Side-chain recognition between a minibinder and an Arf-GAP protein

The target, from a Percomorphaceae Arf-GAP with coiled-coil, ANK repeat and PH domain-containing protein: MSLDGTRLLFEGFLQKRKDSIKLRWATYWFRLQNTTLFFYTKKNGSASHLRSYYYIYTVQSVREVQRADSSRFMFEIIMKNGKKKMLAAETAELRQQWVEQLWQSMHLSGCRISDVSPRQ

The starting design, an 88-residue helical minibinder: QEENDFLNLSLKEIKELIKKFRREIKKAYKSNKKSNKKKAQSLLVQIKKYLRKQANEEAKFEIMNMLEDVDFEDEFMEEAQKEAEKNQ

The two are predicted to dock like this:
Amino acid sequence: MSLDGTRLLFEGFLQKRKDSIKLRWATYWFRLQNTTLFFYTKKNGSASHLRSYYYIYTVQSVREVQRADSSRFMFEIIMKNGKKKMLAAETAELRQQWVEQLWQSMHLSGCRISDVSPRQ
Amino acid sequence: QEENDFLNLSLKEIKELIKKFRREIKKAYKSNKKSNKKKAQSLLVQIKKYLRKQANEEAKFEIMNMLEDVDFEDEFMEEAQKEAEKNQ
Repeated sequence: MSLDGTRLLFEGFLQKRKDSIKLRWATYWFRLQNTTLFFYTKKNGSASHLRSYYYIYTVQSVREVQRADSSRFMFEIIMKNGKKKMLAAETAELRQQWVEQLWQSMHLSGCRISDVSPRQ
Repeated sequence: QEENDFLNLSLKEIKELIKKFRREIKKAYKSNKKSNKKKAQSLLVQIKKYLRKQANEEAKFEIMNMLEDVDFEDEFMEEAQKEAEKNQ
């Protein structure tokens, strides 16, 4: 076995805020595969269900968002072009997992010799 | 620039088509008229056909990002994809 080991697979439903004047939320099936984040209108969707995708190398940062007046467990993807994508997970634990997986994918996408895996 | 319906659209032309789609979808939601919805759907089908034929991945990514910023019902996307796949 060689560890091809750079492929990350994390998936699940997230709510995504649509960039609209009404602050509408839509649920998509998100799939983080290698260094691309896809989202679909249906679980395990085909090409006809693909709403869009982001190359992780275009992401600047990912952070949790704390809103005292919301029951949503929100986090934000900040794109290198300055646009912000607001997402929400069903639980705080899922939010943490998504943020961690996205950061790990960002490190893989940025591939630097000086990067050292942290101790467990 | 002159429009020519039987020629492949350039990237610039498809971007203008997306801007037109944004305007038409807003009209369709405000008016709730069947004709406005049909016009918006026709534009989205053309955009999906372009994406299907486009081999340049950077161009596809740019177009998909522009579409992601348009607020419309996701069912429009599914219907347009199916229509765009019909022997074209």

The site lies mostly on the target's strands. The binder's third helix runs past target Y53, Y54 and Y55 and presents acidic side chains to target K16, K83 and K85. The following loop and fourth helix meet target K18, R24, Y28, T41 and R51. All structures and binding effects described here are predicted by computation, and none is measured. Each variant edits the baseline, the best binder design up to that point.

1. F to I at position 61, in the third helix, is predicted to bind worse than the baseline. The phenyl ring rests against target Y53, Y54, Y55 and T58, whereas isoleucine keeps only Y55. A short, branched side chain seems unable to span this aromatic patch, and F61 stays.

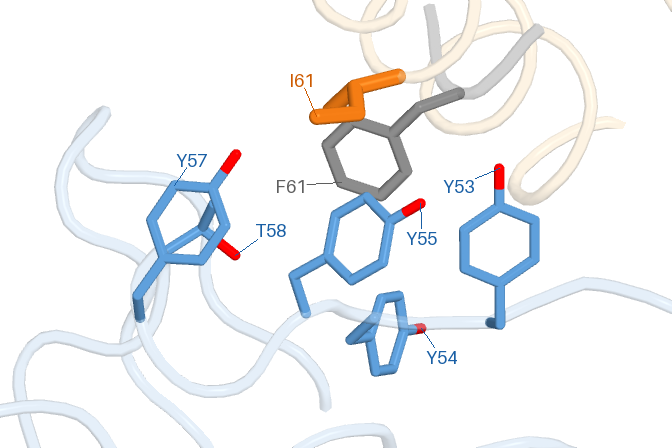
F to I at position 61 beside target Y53, Y54, Y55 and T58, with the old side chain gray, the new one orange and target residues blue. Dashes in these pictures mark polar contacts in a single prediction; some don't hold up in repeat predictions, and the text doesn't count them.

2. M to A at position 64, one turn along, comes out behind in the prediction. Methionine lies against target S52 and Y53, which alanine only grazes. The lost nonpolar surface probably accounts for the difference, and M64 is retained.

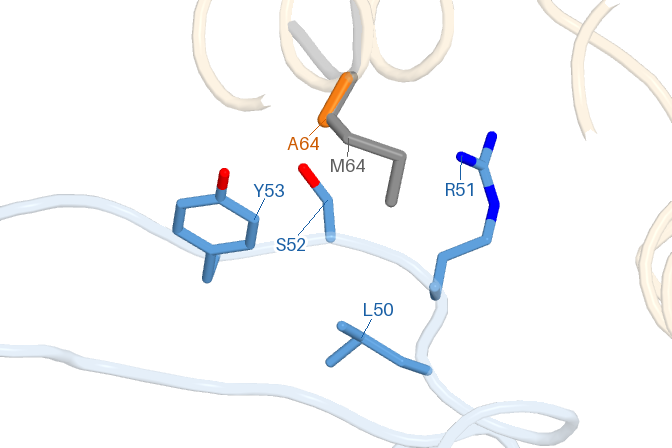
M to A at position 64, with target S52 and Y53.

3. Together, E to F at position 68 and F to I at position 72 are expected to reduce affinity greatly. In the baseline, which stands, E68 forms salt bridges with target K16 and K85 and a hydrogen bond with target Y54, while loop residue F72 leans on target R51. The variant cannot be placed reliably. Removing an acid from beside the lysines is a plausible cost, but the edits are not separated.

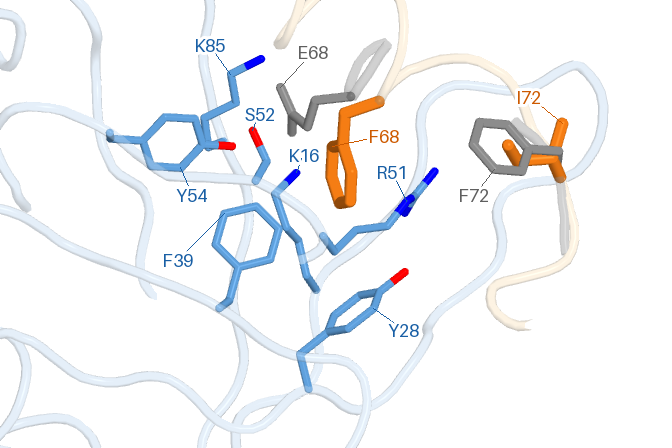
E to F at position 68 and F to I at position 72, with target K16, R51, Y54 and K85.

4. F to I at position 61 with L to E at position 67 gives a far poorer predicted binder and is dropped. No dependable bound arrangement emerges. Since I61 alone does less harm, the glutamate probably adds to the damage. The contacts do not show how, because binder L67 bonds to target R51 through its backbone.

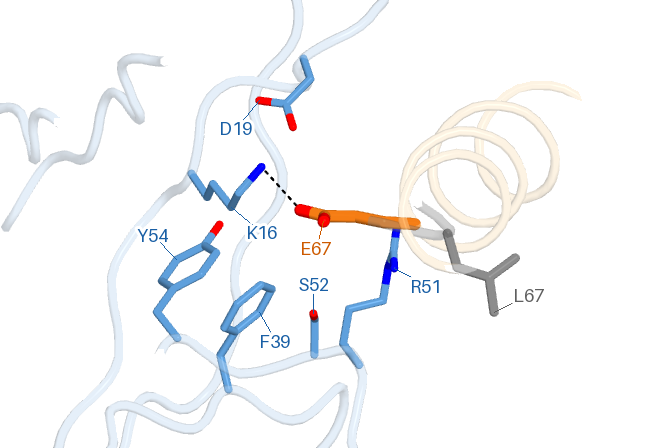
L to E at position 67, near target R51, S52 and Y54.

5. F to L at position 61 with E to I at position 68 falls far behind in the prediction, leaving the baseline unchanged. The variant's position on the target is uncertain. It lacks both the ring facing the target's tyrosines and the charge facing target K16 and K85, and either loss could contribute.

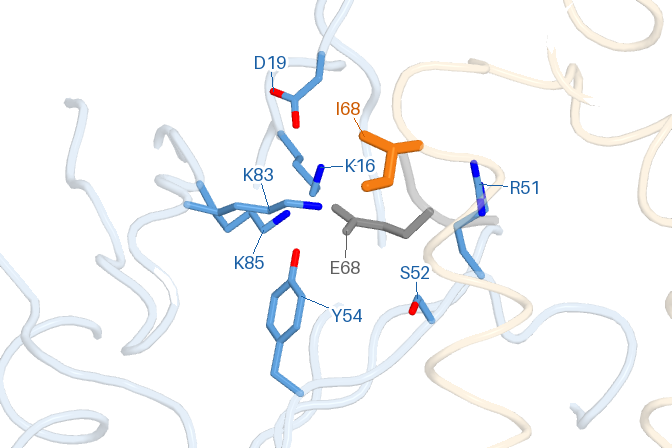
E to I at position 68, laid onto the baseline pose near target K16, Y54 and K85.

6. F to Y at position 61 is expected to enhance affinity and enters the baseline. Tyrosine preserves the ring's contacts with target Y53, Y54, Y55 and T58, and adds hydrogen bonds to target T58 and the backbone of target Y55. Its hydroxyl appears to find polar partners without sacrificing aromatic packing.

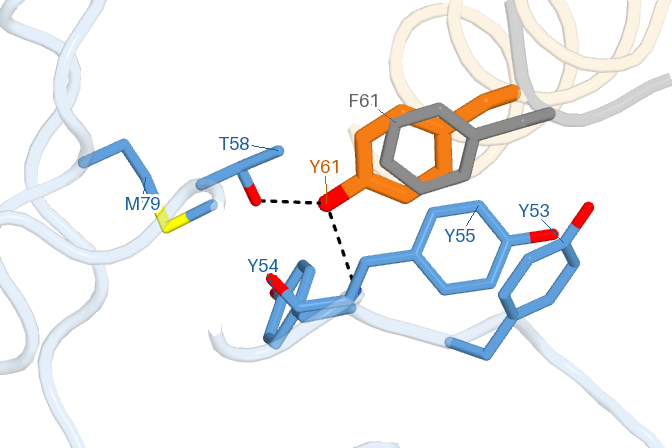
F to Y at position 61, with target Y53, Y54, Y55 and T58.

7. K to R at position 53 with E to V at position 78 is predicted to bind far worse and is not kept. Binder K53, in the second helix, has no steady target contact. Binder E78, in the fourth, hydrogen-bonds to target T41 and touches target H49. With no trustworthy placement of the variant, the cause remains unexplained.

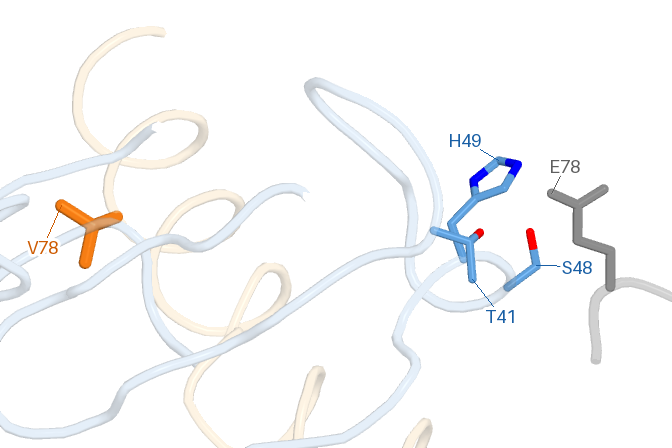
E to V at position 78, laid onto the baseline pose near target T41, S48 and H49.

8. D to N at position 71, in the loop, is expected to hurt binding. A salt bridge with target R24 gives way to contact with target I21, and the backbone of binder D69 gains a hydrogen bond to target S20. These gains apparently do not repay the lost charge pair, and D71 remains.

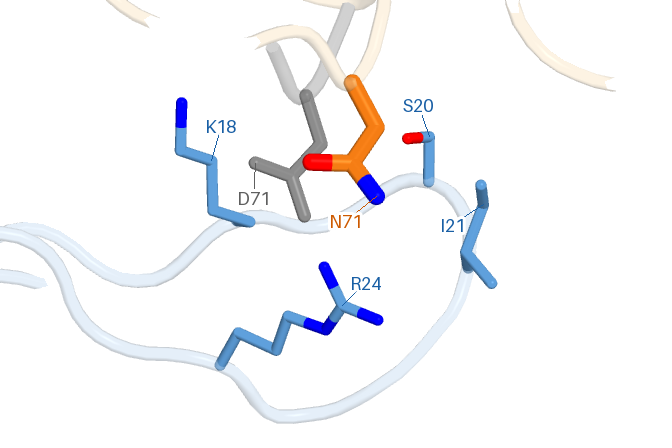
D to N at position 71, with target S20, I21 and R24.

9. D to E at position 69, at the end of the third helix, comes out ahead in the prediction and is carried forward. Both acids form salt bridges with target K83 and K85, but glutamate also lies against target K83. Its extra methylene may allow a closer fit while preserving the charge.

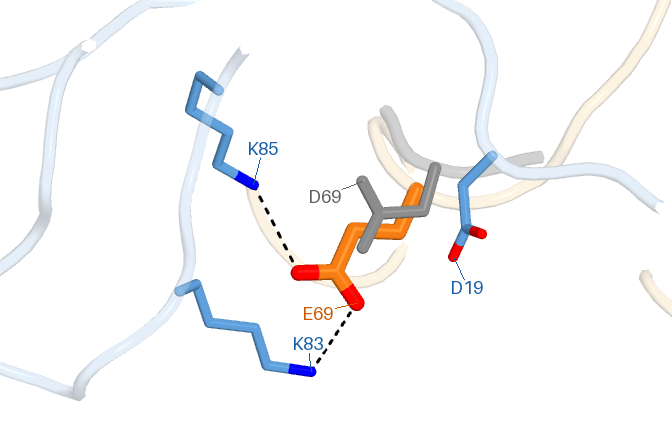
D to E at position 69, with target K83 and K85.

10. L to W at position 51 with Q to N at position 81 makes a better predicted binder, which becomes the baseline. In the second helix, tryptophan brushes target L50 and Y53, where leucine has no lasting contact. In the fourth, asparagine keeps glutamine's contact with target S48 and adds hydrogen bonds to the backbone of target S48 and L50. The shorter amide may be better positioned, although neither edit is tested alone.

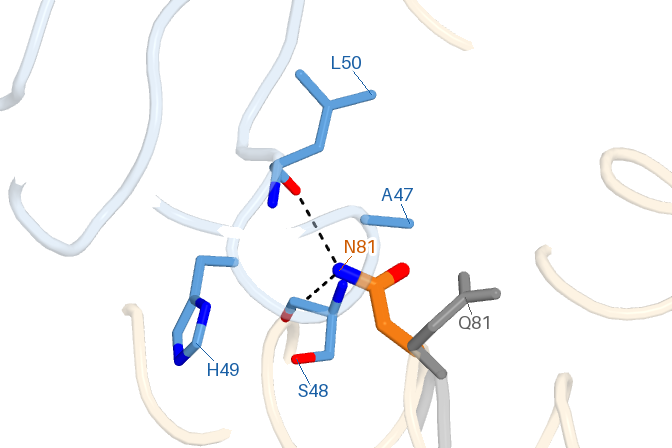
Q to N at position 81, with target S48, H49 and L50.

11. D to L at position 71 is expected to reduce affinity sharply and is discarded. Aspartate pairs with target R24 and hydrogen-bonds to target S20. A leucine side chain can do neither, and the variant has no reliable placement. As with asparagine, the result suggests that negative charge matters here.

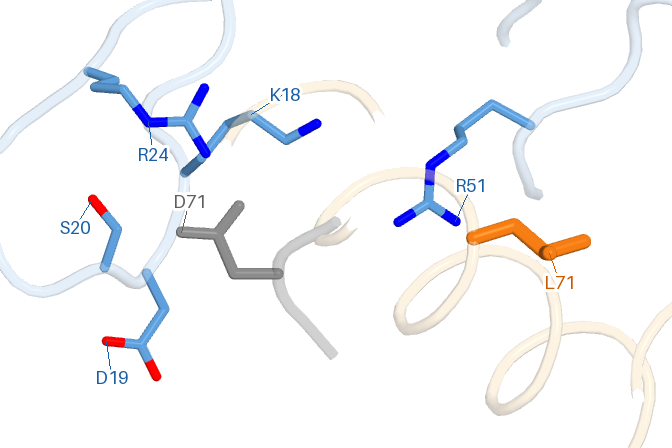
D to L at position 71, laid onto the baseline pose near target K18, S20 and R24.

12. With K to E at position 60 and M to Q at position 64, the design is predicted to bind much worse, so the baseline holds. Position 60 only skims the target with either residue. Glutamine keeps contact with target Y53 but loses methionine's packing and backbone hydrogen bond with target S52. The binder shifts: its D71 gains salt bridges to target K18 and R51, while its Y61 leaves target Y53 and Y54. A polar residue at 64 may unseat the helix, though the charge reversal at 60 could also contribute.

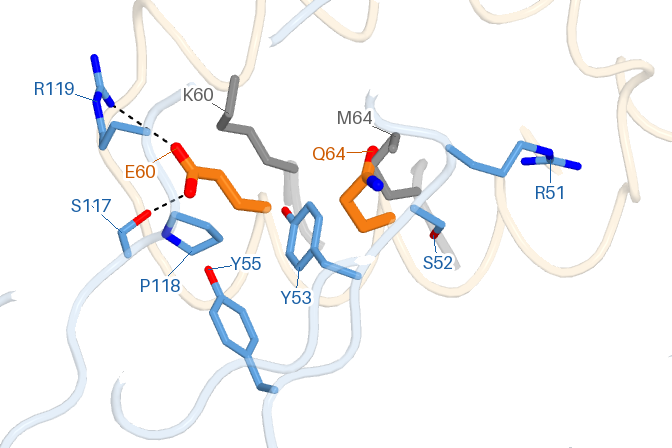
M to Q at position 64 and K to E at position 60, with target S52, Y53 and Y55.

13. E to D at position 68 with E to V at position 78 is expected to help, and both edits join the baseline. Aspartate gives up packing against target K16 and F39 but retains the salt bridges to target K16 and K85 and the hydrogen bond to target Y54. Valine loses the hydrogen bond to target T41 yet fits against both it and target H49, and binder K82 now reaches target S48. Neither edit can be credited alone, but valine at 78, also present in variant 7, is evidently acceptable in this setting.

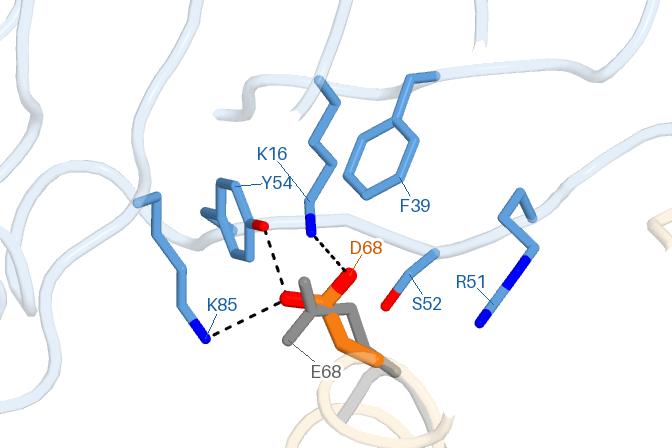
E to D at position 68, with target K16, Y54 and K85.

14. M to H at position 77, in the fourth helix, comes out far behind in the prediction, and M77 stays. Both side chains rest on target R51, so the contacts do not explain the gap. Flexible methionine may follow the arginine's shape better than a rigid, polar ring.

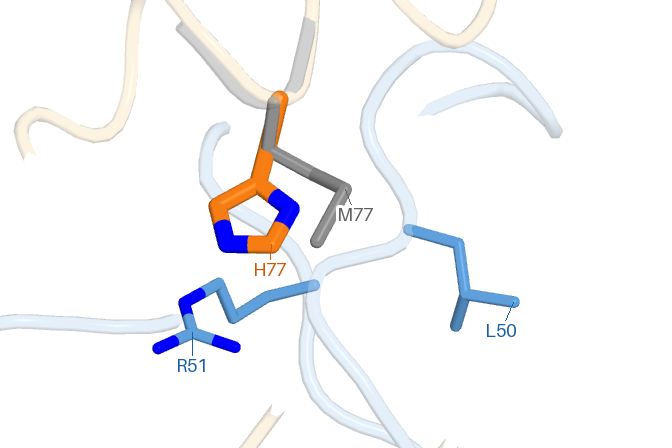
M to H at position 77, with target L50 and R51.

15. Y to L at position 29 leaves predicted binding about the same and is not adopted. This fits a first-helix position where neither side chain steadily touches the target.

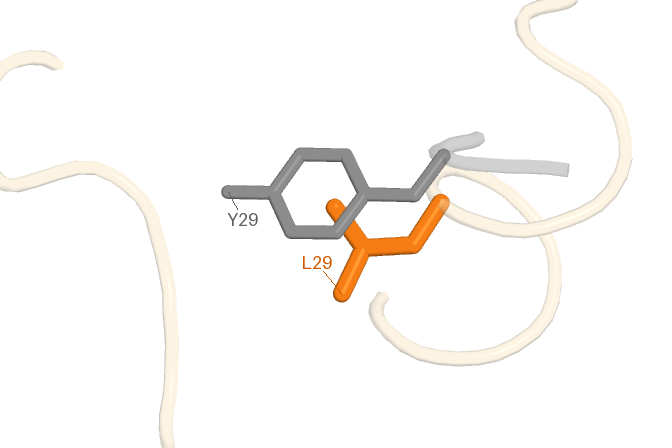
Y to L at position 29, with no target residue close enough to draw.

16. N to Q at position 65 with M to H at position 77 yields a much poorer predicted binder and is set aside. In the third helix, asparagine hardly reaches target Y53 and Y54, whereas glutamine hydrogen-bonds to the backbone of the former and presses against the latter. Histidine still meets target R51, but the binder moves, its D71 losing the salt bridge to target R24 and its D74 and V78 losing contact with target T41. Given variant 14, histidine is the likelier cause.

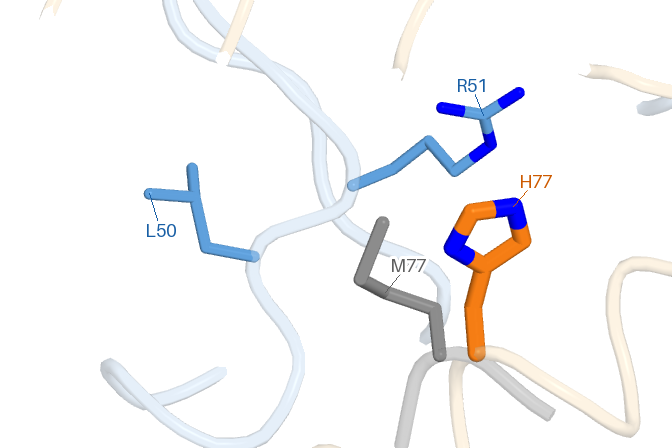
M to H at position 77, beside target L50 and R51.

The best design is variant 13, predicted to bind far better than the start through a confidently modelled interface. Its edited residues are W51, Y61, D68, E69, V78 and N81.

Final sequence: QEENDFLNLSLKEIKELIKKFRREIKKAYKSNKKSNKKKAQSLLVQIKKYWRKQANEEAKYEIMNMLDEVDFEDEFMVEANKEAEKNQ

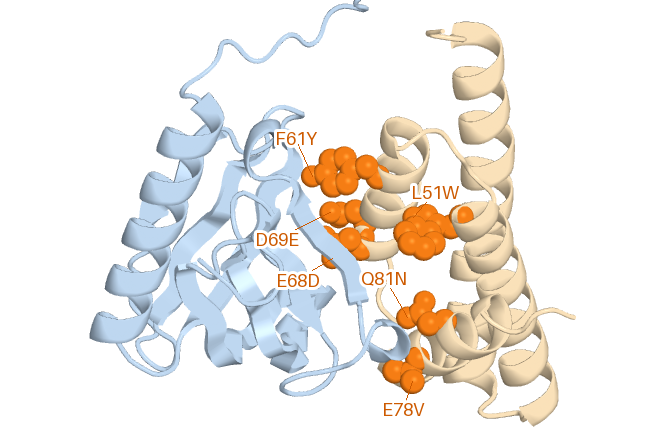
The whole final complex, with the target pale blue, the binder pale orange and side chains that differ from the start as orange spheres.

The predictions favor a binder that covers the target's tyrosine patch with an aromatic ring at 61, preferably tyrosine for its hydrogen bonds, and a long nonpolar side chain such as methionine at 64. They favor acids facing the target's basic residues: aspartate or glutamate at 68, glutamate at 69 and aspartate at 71. Target R51 is engaged by binder F72, D74 and M77 and by the backbone at 67 and 70. Valine at 78, asparagine at 81 and tryptophan at 51 have support only from paired edits. The predictions disfavor smaller aliphatic side chains at 61 or 64, neutral residues at 71 and histidine at 77, and, less certainly, glutamate at 67 and hydrophobic residues at 68.